Sequence replacements in a minibinder for a thioredoxin-like protein

The target is a thioredoxin-like fold domain-containing protein from Hungatella.

Target sequence: MKKVLMMIQESCPYCRQALRMMDELKAERPEFQAVEVKIVDENREKAFADSLDYWYVPTYFVDGVKVHEGVLTVDKVRKVYERALDL

Starting binder sequence: SKEELERALQRAVERQLRKLEEARRTSRNRAEHIAAREAILEDMRETYELLKAAGLDPGILDFYREVIEFAEEVIEKLRRELREEEAAQQ

Structure prediction before any mutation:
Amino acid sequence: MKKVLMMIQESCPYCRQALRMMDELKAERPEFQAVEVKIVDENREKAFADSLDYWYVPTYFVDGVKVHEGVLTVDKVRKVYERALDL
Amino acid sequence: SKEELERALQRAVERQLRKLEEARRTSRNRAEHIAAREAILEDMRETYELLKAAGLDPGILDFYREVIEFAEEVIEKLRRELREEEAAQQ
């Protein structure tokens, strides 16, 4: 199972929206609950965030590979989980 | 109609995201990037006022206002970082 990193900003409305989508998907698809998602606020971990190749939040990396950056749909969040599970 | 106003917001957001991606790809320095984001912010403010006057759903307007406020915060952070860079070059 691949590890997921999600970069956010605390005040970002799109990040809150993405987190809600993640909760809904885990309720719908219980296998997604096994996927470990590390959530990092770029303002709290500035040096770490500066080391990553992204410009906008929210951004997902799966095993260090950027799979999505920016505004999301439920389908795009589902694909992050599917990528982590190799589906 | 309600659906027409929501689609109008969607089109405006898509335009604004395209401008943001273009700014990332084409800006040669931090000052140019900030200026591009400021122009996008003005587009967002104009969009907000037009759709508010047209009667877009208050809940959707409130969310979009939060997006505008977030964009303002990002620009201010970038301006602060630019000022710090310029001061460090003294």

All structures and outcomes here are computed predictions, not laboratory measurements.

1. Q: Binder Val13 grazes target Tyr14, binder Phe70 rests against target Gln9, Ser11, Cys12, Pro13 and Val57, and binder Glu73 hydrogen-bonds to target Ser11. If I introduce p.Val13Gly + p.Phe70Tyr + p.Glu73Arg, does binding go down? A: Yes, predicted binding drops, so the starting design stays. No reliable complex emerges. Glycine may destabilise the first helix, though these replacements cannot be judged separately.

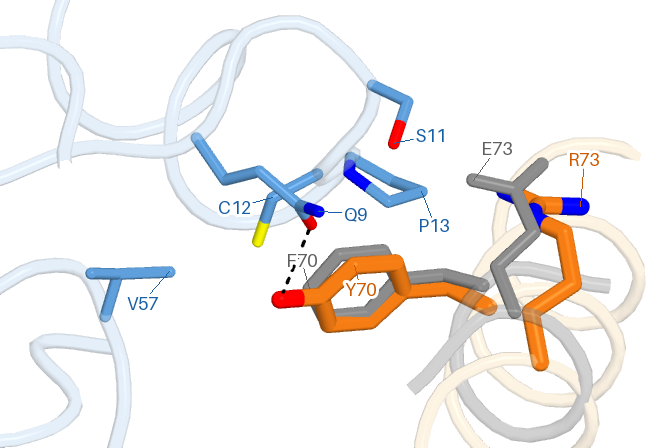
Replacements p.Phe70Tyr + p.Glu73Arg near target Gln9, Ser11 and Pro13, with old side chains gray, new ones orange and target residues blue. In every panel, a dashed line is a polar contact in that particular model; only those that persist from model to model count as bonds in the text.

2. Q: Binder Glu21 brushes target Tyr56, while binder Phe70 and Glu73 meet around target Ser11. Could you explain how p.Glu21Asp + p.Phe70Glu + p.Glu73Asp affects recognition? A: Predicted recognition suffers badly, and the binder's placement becomes uncertain. A charged carboxylate is probably a poor substitute for a ring lying against target Pro13.

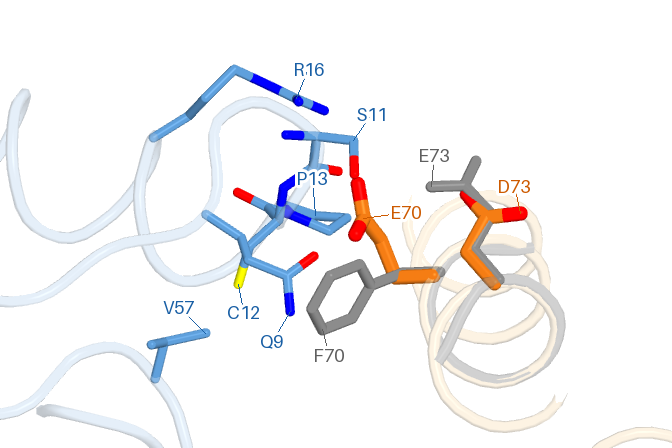
Replacements p.Phe70Glu + p.Glu73Asp, overlaid on the earlier pose, near target Ser11 and Pro13.

3. Q: Binder Arg24 lies against target Trp55 and Tyr56, binder Glu73 bonds to target Ser11, and binder Glu85 has no lasting contact. How would p.Arg24Glu + p.Glu73Ala + p.Glu85Ala change engagement? A: It greatly weakens modelled engagement, leaving no dependable structure. Glutamate may suit those aromatic rings less well than long, positively charged arginine.

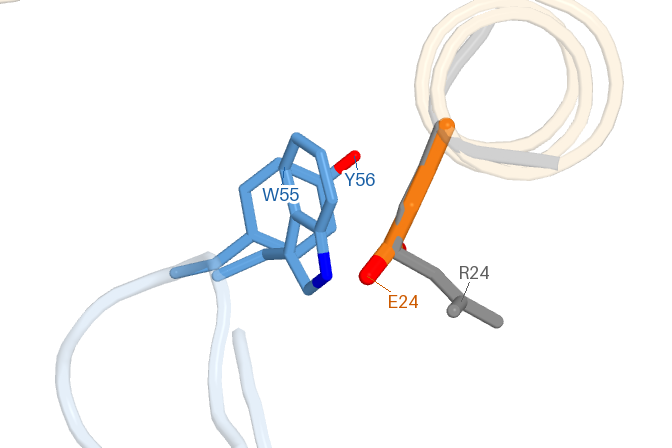
Replacement p.Arg24Glu, overlaid on the earlier pose, near target Trp55 and Tyr56.

4. Q: Binder Leu17 touches target Val71. Binder Glu66 and Phe70 contact target Pro13, the former also forming a salt bridge with target Arg16. Is p.Leu17His + p.Glu66Lys + p.Phe70Ala likely to harm binding? A: Yes, the predicted harm is large. The new contacts are unclear, but lysine could repel target Arg16, and alanine cannot fill a ring's space.

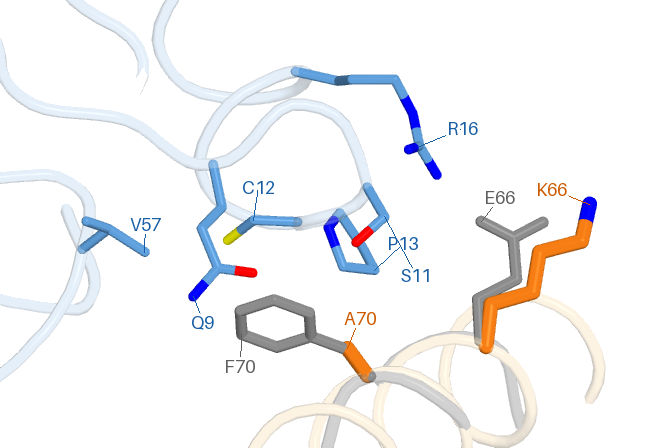
Replacements p.Glu66Lys + p.Phe70Ala, overlaid on the earlier pose, near target Pro13 and Arg16.

5. Q: Binder Val13, Arg24 and Phe70 sit by target Tyr14, Trp55 and Pro13, respectively. Would you expect p.Val13Ile + p.Arg24Tyr + p.Phe70Met to loosen the hold? A: Yes, the computed hold loosens sharply, with no convincing placement. Flexible methionine may not reproduce a flat ring's fit, although the other replacements could contribute.

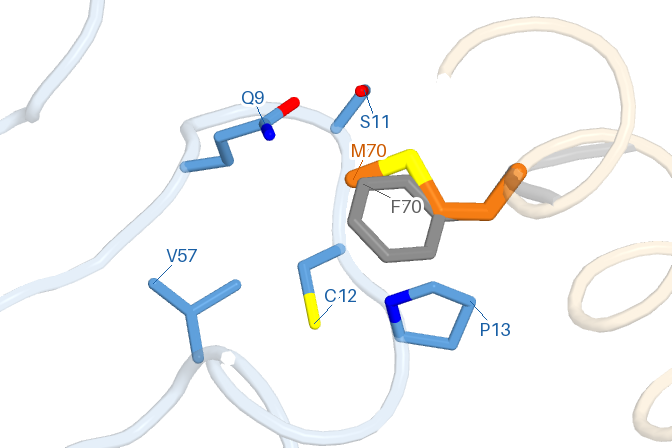
Replacement p.Phe70Met, overlaid on the earlier pose, near target Cys12 and Pro13.

6. Q: Binder Val13 skims target Tyr14, binder Arg37 skims target Trp55 and Tyr56, and binder Phe63 covers target Pro13 and Tyr14. What happens to affinity with p.Val13Asn + p.Arg37Gln + p.Phe63Glu? A: Predicted affinity falls steeply, and the complex is unresolved. One plausible cause is placing a charge where a ring covered nonpolar surface.

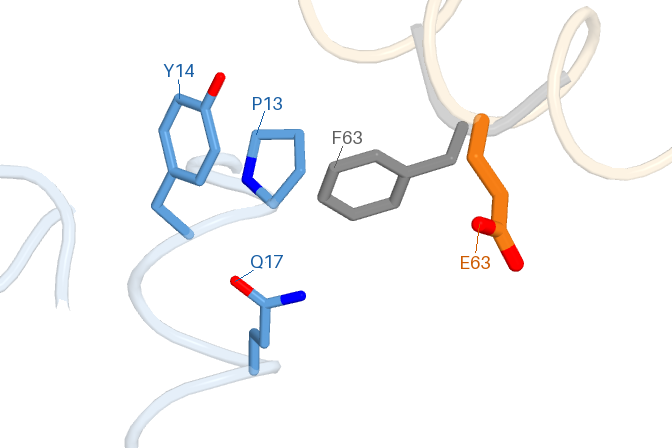
Replacement p.Phe63Glu, overlaid on the earlier pose, near target Pro13, Tyr14 and Gln17.

7. Q: Binder Leu17, Glu66 and Phe70 meet target Val71, Arg16 and Pro13, respectively. If I introduce p.Leu17Arg + p.Glu66Gly + p.Phe70Tyr, does binding go down? A: Yes, predicted binding drops heavily, without a trustworthy arrangement. Arginine probably suits the greasy valine poorly, while glycine gives up the salt bridge and may weaken the third helix.

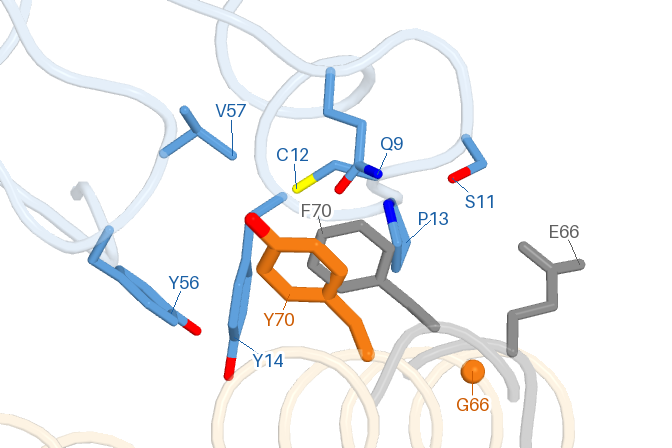
Replacements p.Glu66Gly + p.Phe70Tyr near target Gln9, Pro13 and Tyr14.

8. Q: Binder Val13 scarcely reaches target Tyr14, binder Leu17 meets target Val71, and binder Phe70 lies by target Gln9 and Pro13. How does p.Val13Leu + p.Leu17Phe + p.Phe70Tyr affect recognition? A: Predicted recognition improves, and all three replacements carry forward. Binder Leu13 settles against target Tyr14, binder Phe17 spans target Tyr56, Gly70 and Val71, and binder Tyr70 hydrogen-bonds to target Gln9. Binder Arg24 trades packing for a hydrogen bond with target Tyr56, while binder Glu73 loses its bond to target Ser11. Fuller hydrophobic packing probably helps. Binder Tyr70 also appears in trials 1 and 7, so it does not guarantee a gain.

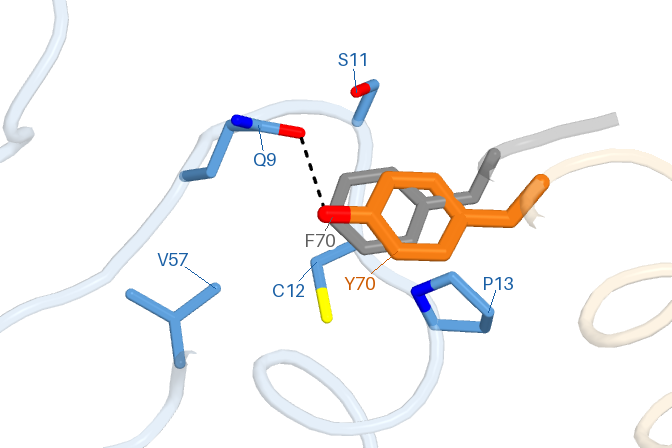
Replacement p.Phe70Tyr near target Gln9, Ser11, Cys12 and Pro13.

9. Q: In the best design so far, binder Gln16 and His33 make no consistent target contact. How would p.Gln16Glu + p.His33Leu change engagement? A: It strengthens modelled engagement, and both replacements are kept. Neither new residue holds the target, and binder Arg24 loses its hydrogen bond to target Tyr56. The contacts do not explain this gain.

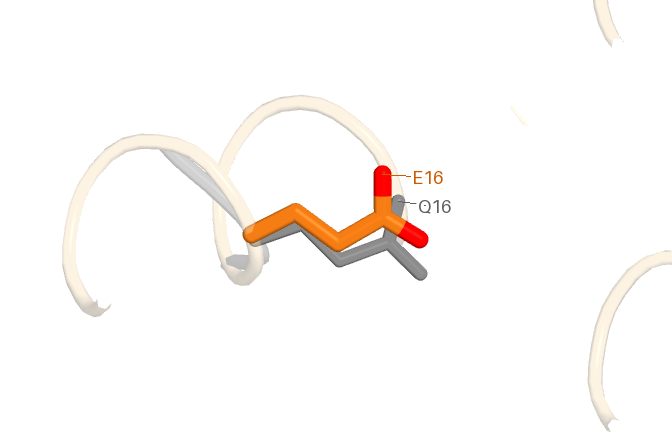
Replacement p.Gln16Glu, with no target residue near enough to draw.

10. Q: Binder Gln10 hydrogen-bonds to the backbone of target Leu72, binder Leu13 contacts target Tyr14 and Val71, and binder Arg24 leans on target Trp55. Is p.Gln10Asn + p.Leu13Asp + p.Arg24Phe likely to harm binding? A: Yes, severe harm is predicted. Binder Asn10 loses contact, and binder Leu20 loses its backbone hydrogen bond to target Tyr56, though binder Phe24 still meets target Trp55. Binder Asp13 hydrogen-bonds to target Tyr14, which probably cannot repay the lost hydrophobic packing.

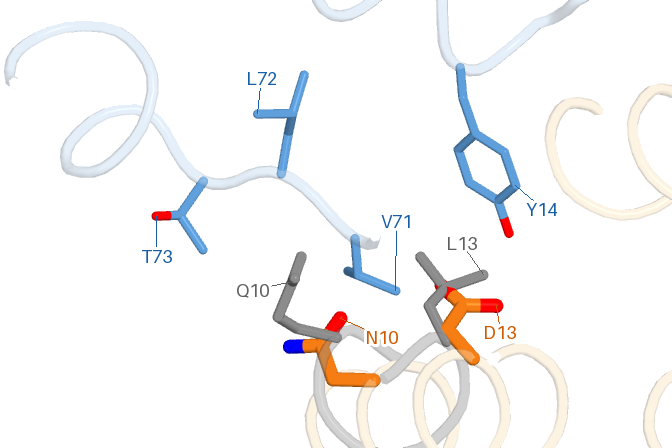
Replacements p.Gln10Asn + p.Leu13Asp near target Tyr14, Val71, Leu72 and Thr73.

11. Q: Binder Glu21 rests on target Tyr56, while binder Arg11 and Val74 lack stable target contacts. Would you expect p.Arg11Glu + p.Glu21Leu + p.Val74Glu to loosen the hold? A: No, the computed hold tightens, making this the best design so far. Binder Leu21 stays on target Tyr56, and binder Glu74 grazes target Gln9. Binder Glu14 gains a salt bridge with target Lys76, while binder Gln10 and Phe17 reach target Thr73 and Glu69, respectively. These contacts and leucine's nonpolar fit may both help, but no replacement is tested alone.

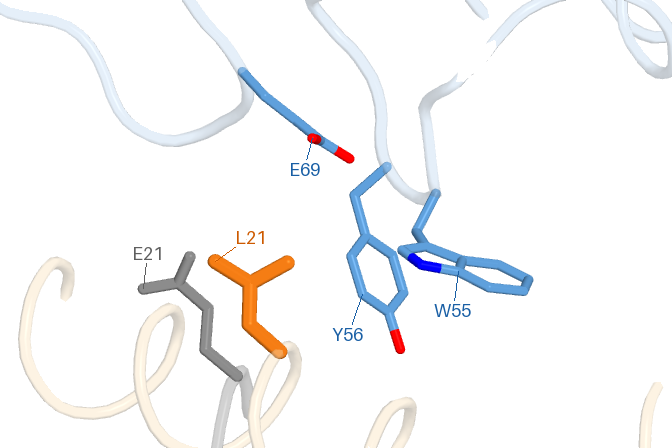
Replacement p.Glu21Leu near target Trp55, Tyr56 and Glu69.

12. Q: Binder Phe17 covers target Tyr56 and Glu69 through Val71, binder Phe63 covers target Pro13, Tyr14 and Gln17, and binder Glu66 pairs with target Arg16. What happens to affinity with p.Phe17Tyr + p.Phe63Gly + p.Glu66Ser? A: Predicted affinity plunges, and no credible complex remains. Losing a ring and a salt bridge together is a likely cause, leaving tyrosine's own effect unknown.

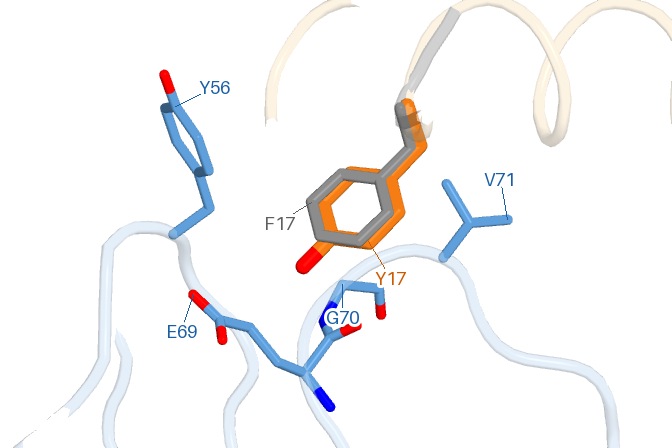
Replacement p.Phe17Tyr, overlaid on the earlier pose, near target Tyr56 and Val71.

13. Q: Binder Arg24 touches target Trp55, binder Val67 nestles against target Pro13 and Tyr14, and binder Glu74 brushes target Gln9. If I introduce p.Arg24Glu + p.Val67Lys + p.Glu74Leu, does binding go down? A: Yes, predicted binding drops sharply, with placement uncertain. Lysine may force length and charge into a snug nonpolar spot, and p.Arg24Glu again accompanies a large loss.

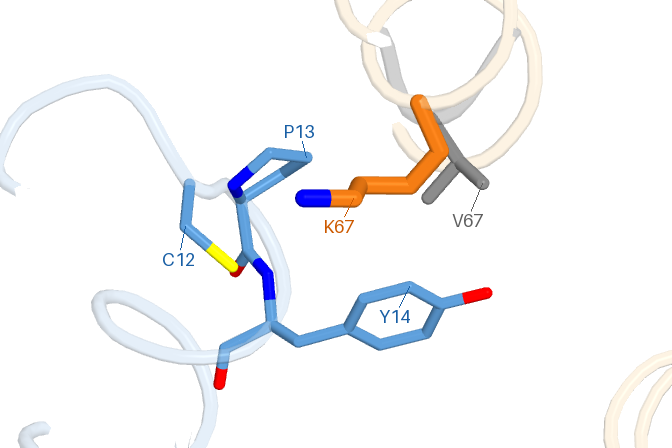
Replacement p.Val67Lys, overlaid on the earlier pose, near target Cys12, Pro13 and Tyr14.

14. Q: Binder Phe17 spans target Tyr56 and Val71, while binder Arg37 and Glu74 skim target Tyr56 and Gln9, respectively. Could you explain how p.Phe17Lys + p.Arg37Val + p.Glu74Phe affects recognition? A: Predicted recognition suffers greatly. No contacts can be assigned reliably, but slender, charged lysine probably cannot supply the ring's broad packing.

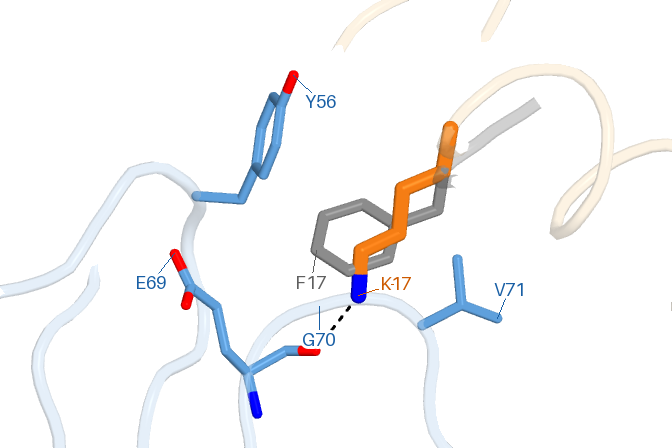
Replacement p.Phe17Lys near target Tyr56, Glu69, Gly70 and Val71.

15. Q: Binder Glu16 grazes target Tyr14, and binder Glu66 contacts target Pro13 and pairs with target Arg16. How would p.Glu16Asp + p.Glu66Leu change engagement? A: It weakens modelled engagement. Binder Asp16 has no lasting contact, and binder Leu66 still meets target Pro13 but cannot form the salt bridge. That missing charge pair is the likelier cause.

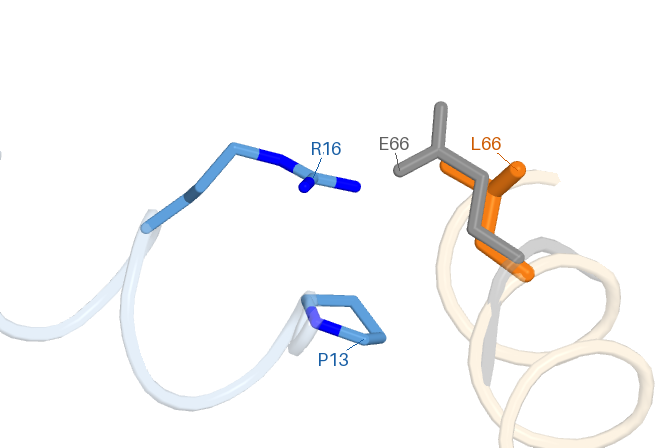
Replacement p.Glu66Leu near target Pro13 and Arg16.

16. Q: Binder Phe17 covers target Tyr56 and Glu69 through Val71, while binder Arg24 and Glu66 meet target Trp55 and Arg16, respectively. Would you expect p.Phe17Thr + p.Arg24Phe + p.Glu66Asn to loosen the hold? A: Yes, the computed hold loosens. Binder Thr17 reaches only target Gly70, and binder Asn66 touches target Pro13 without a salt bridge. Binder Phe24 meets target Trp55 and Tyr56, apparently too little compensation.

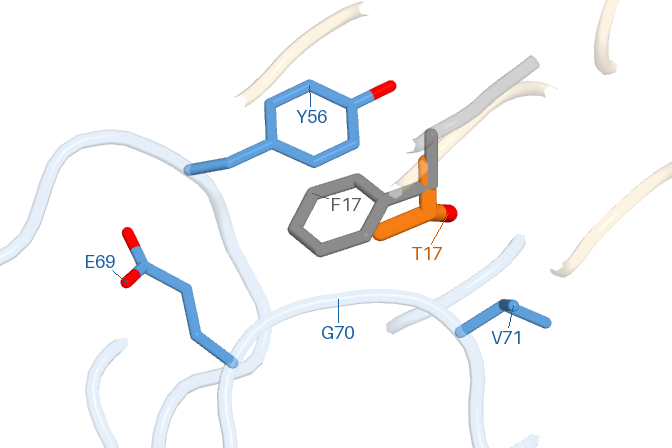
Replacement p.Phe17Thr near target Tyr56, Glu69, Gly70 and Val71.

The overall best design comes from trial 11 and is predicted to bind far better than the start. It carries p.Arg11Glu + p.Val13Leu + p.Gln16Glu + p.Leu17Phe + p.Glu21Leu + p.His33Leu + p.Phe70Tyr + p.Val74Glu.

Final binder sequence: SKEELERALQEALEREFRKLLEARRTSRNRAELIAAREAILEDMRETYELLKAAGLDPGILDFYREVIEYAEEEIEKLRRELREEEAAQQ

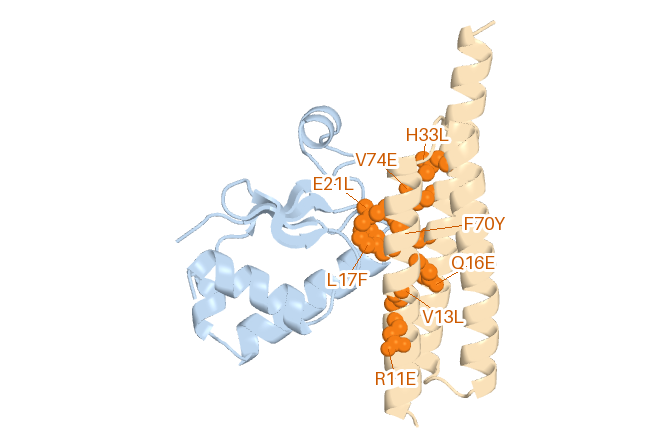
The final complex, with the target pale blue, the binder pale orange and side chains differing from the start as orange spheres.

On the binder's first helix, the predictions favor substantial hydrophobic side chains: Leu13 against target Tyr14 and Val71, Phe17 across target Tyr56 and Glu69 through Val71, and binder Leu20 and Leu21 against target Tyr56. Flanking these, binder Arg24 lies on target Trp55 and binder Glu14 pairs with target Lys76.

On the third helix, they favor aromatic Phe63, compact Val67 and aromatic Tyr70 around target Pro13, with the tyrosine hydrogen-bonding to target Gln9, and acidic binder Glu66 facing target Arg16. Because the replacements come in groups, each preference is an inference. Overall, the predictions favor avoiding charge at binder positions 13, 17, 63, 67 and 70, small residues in place of the rings, glutamate at 24, and loss of the acid at 66.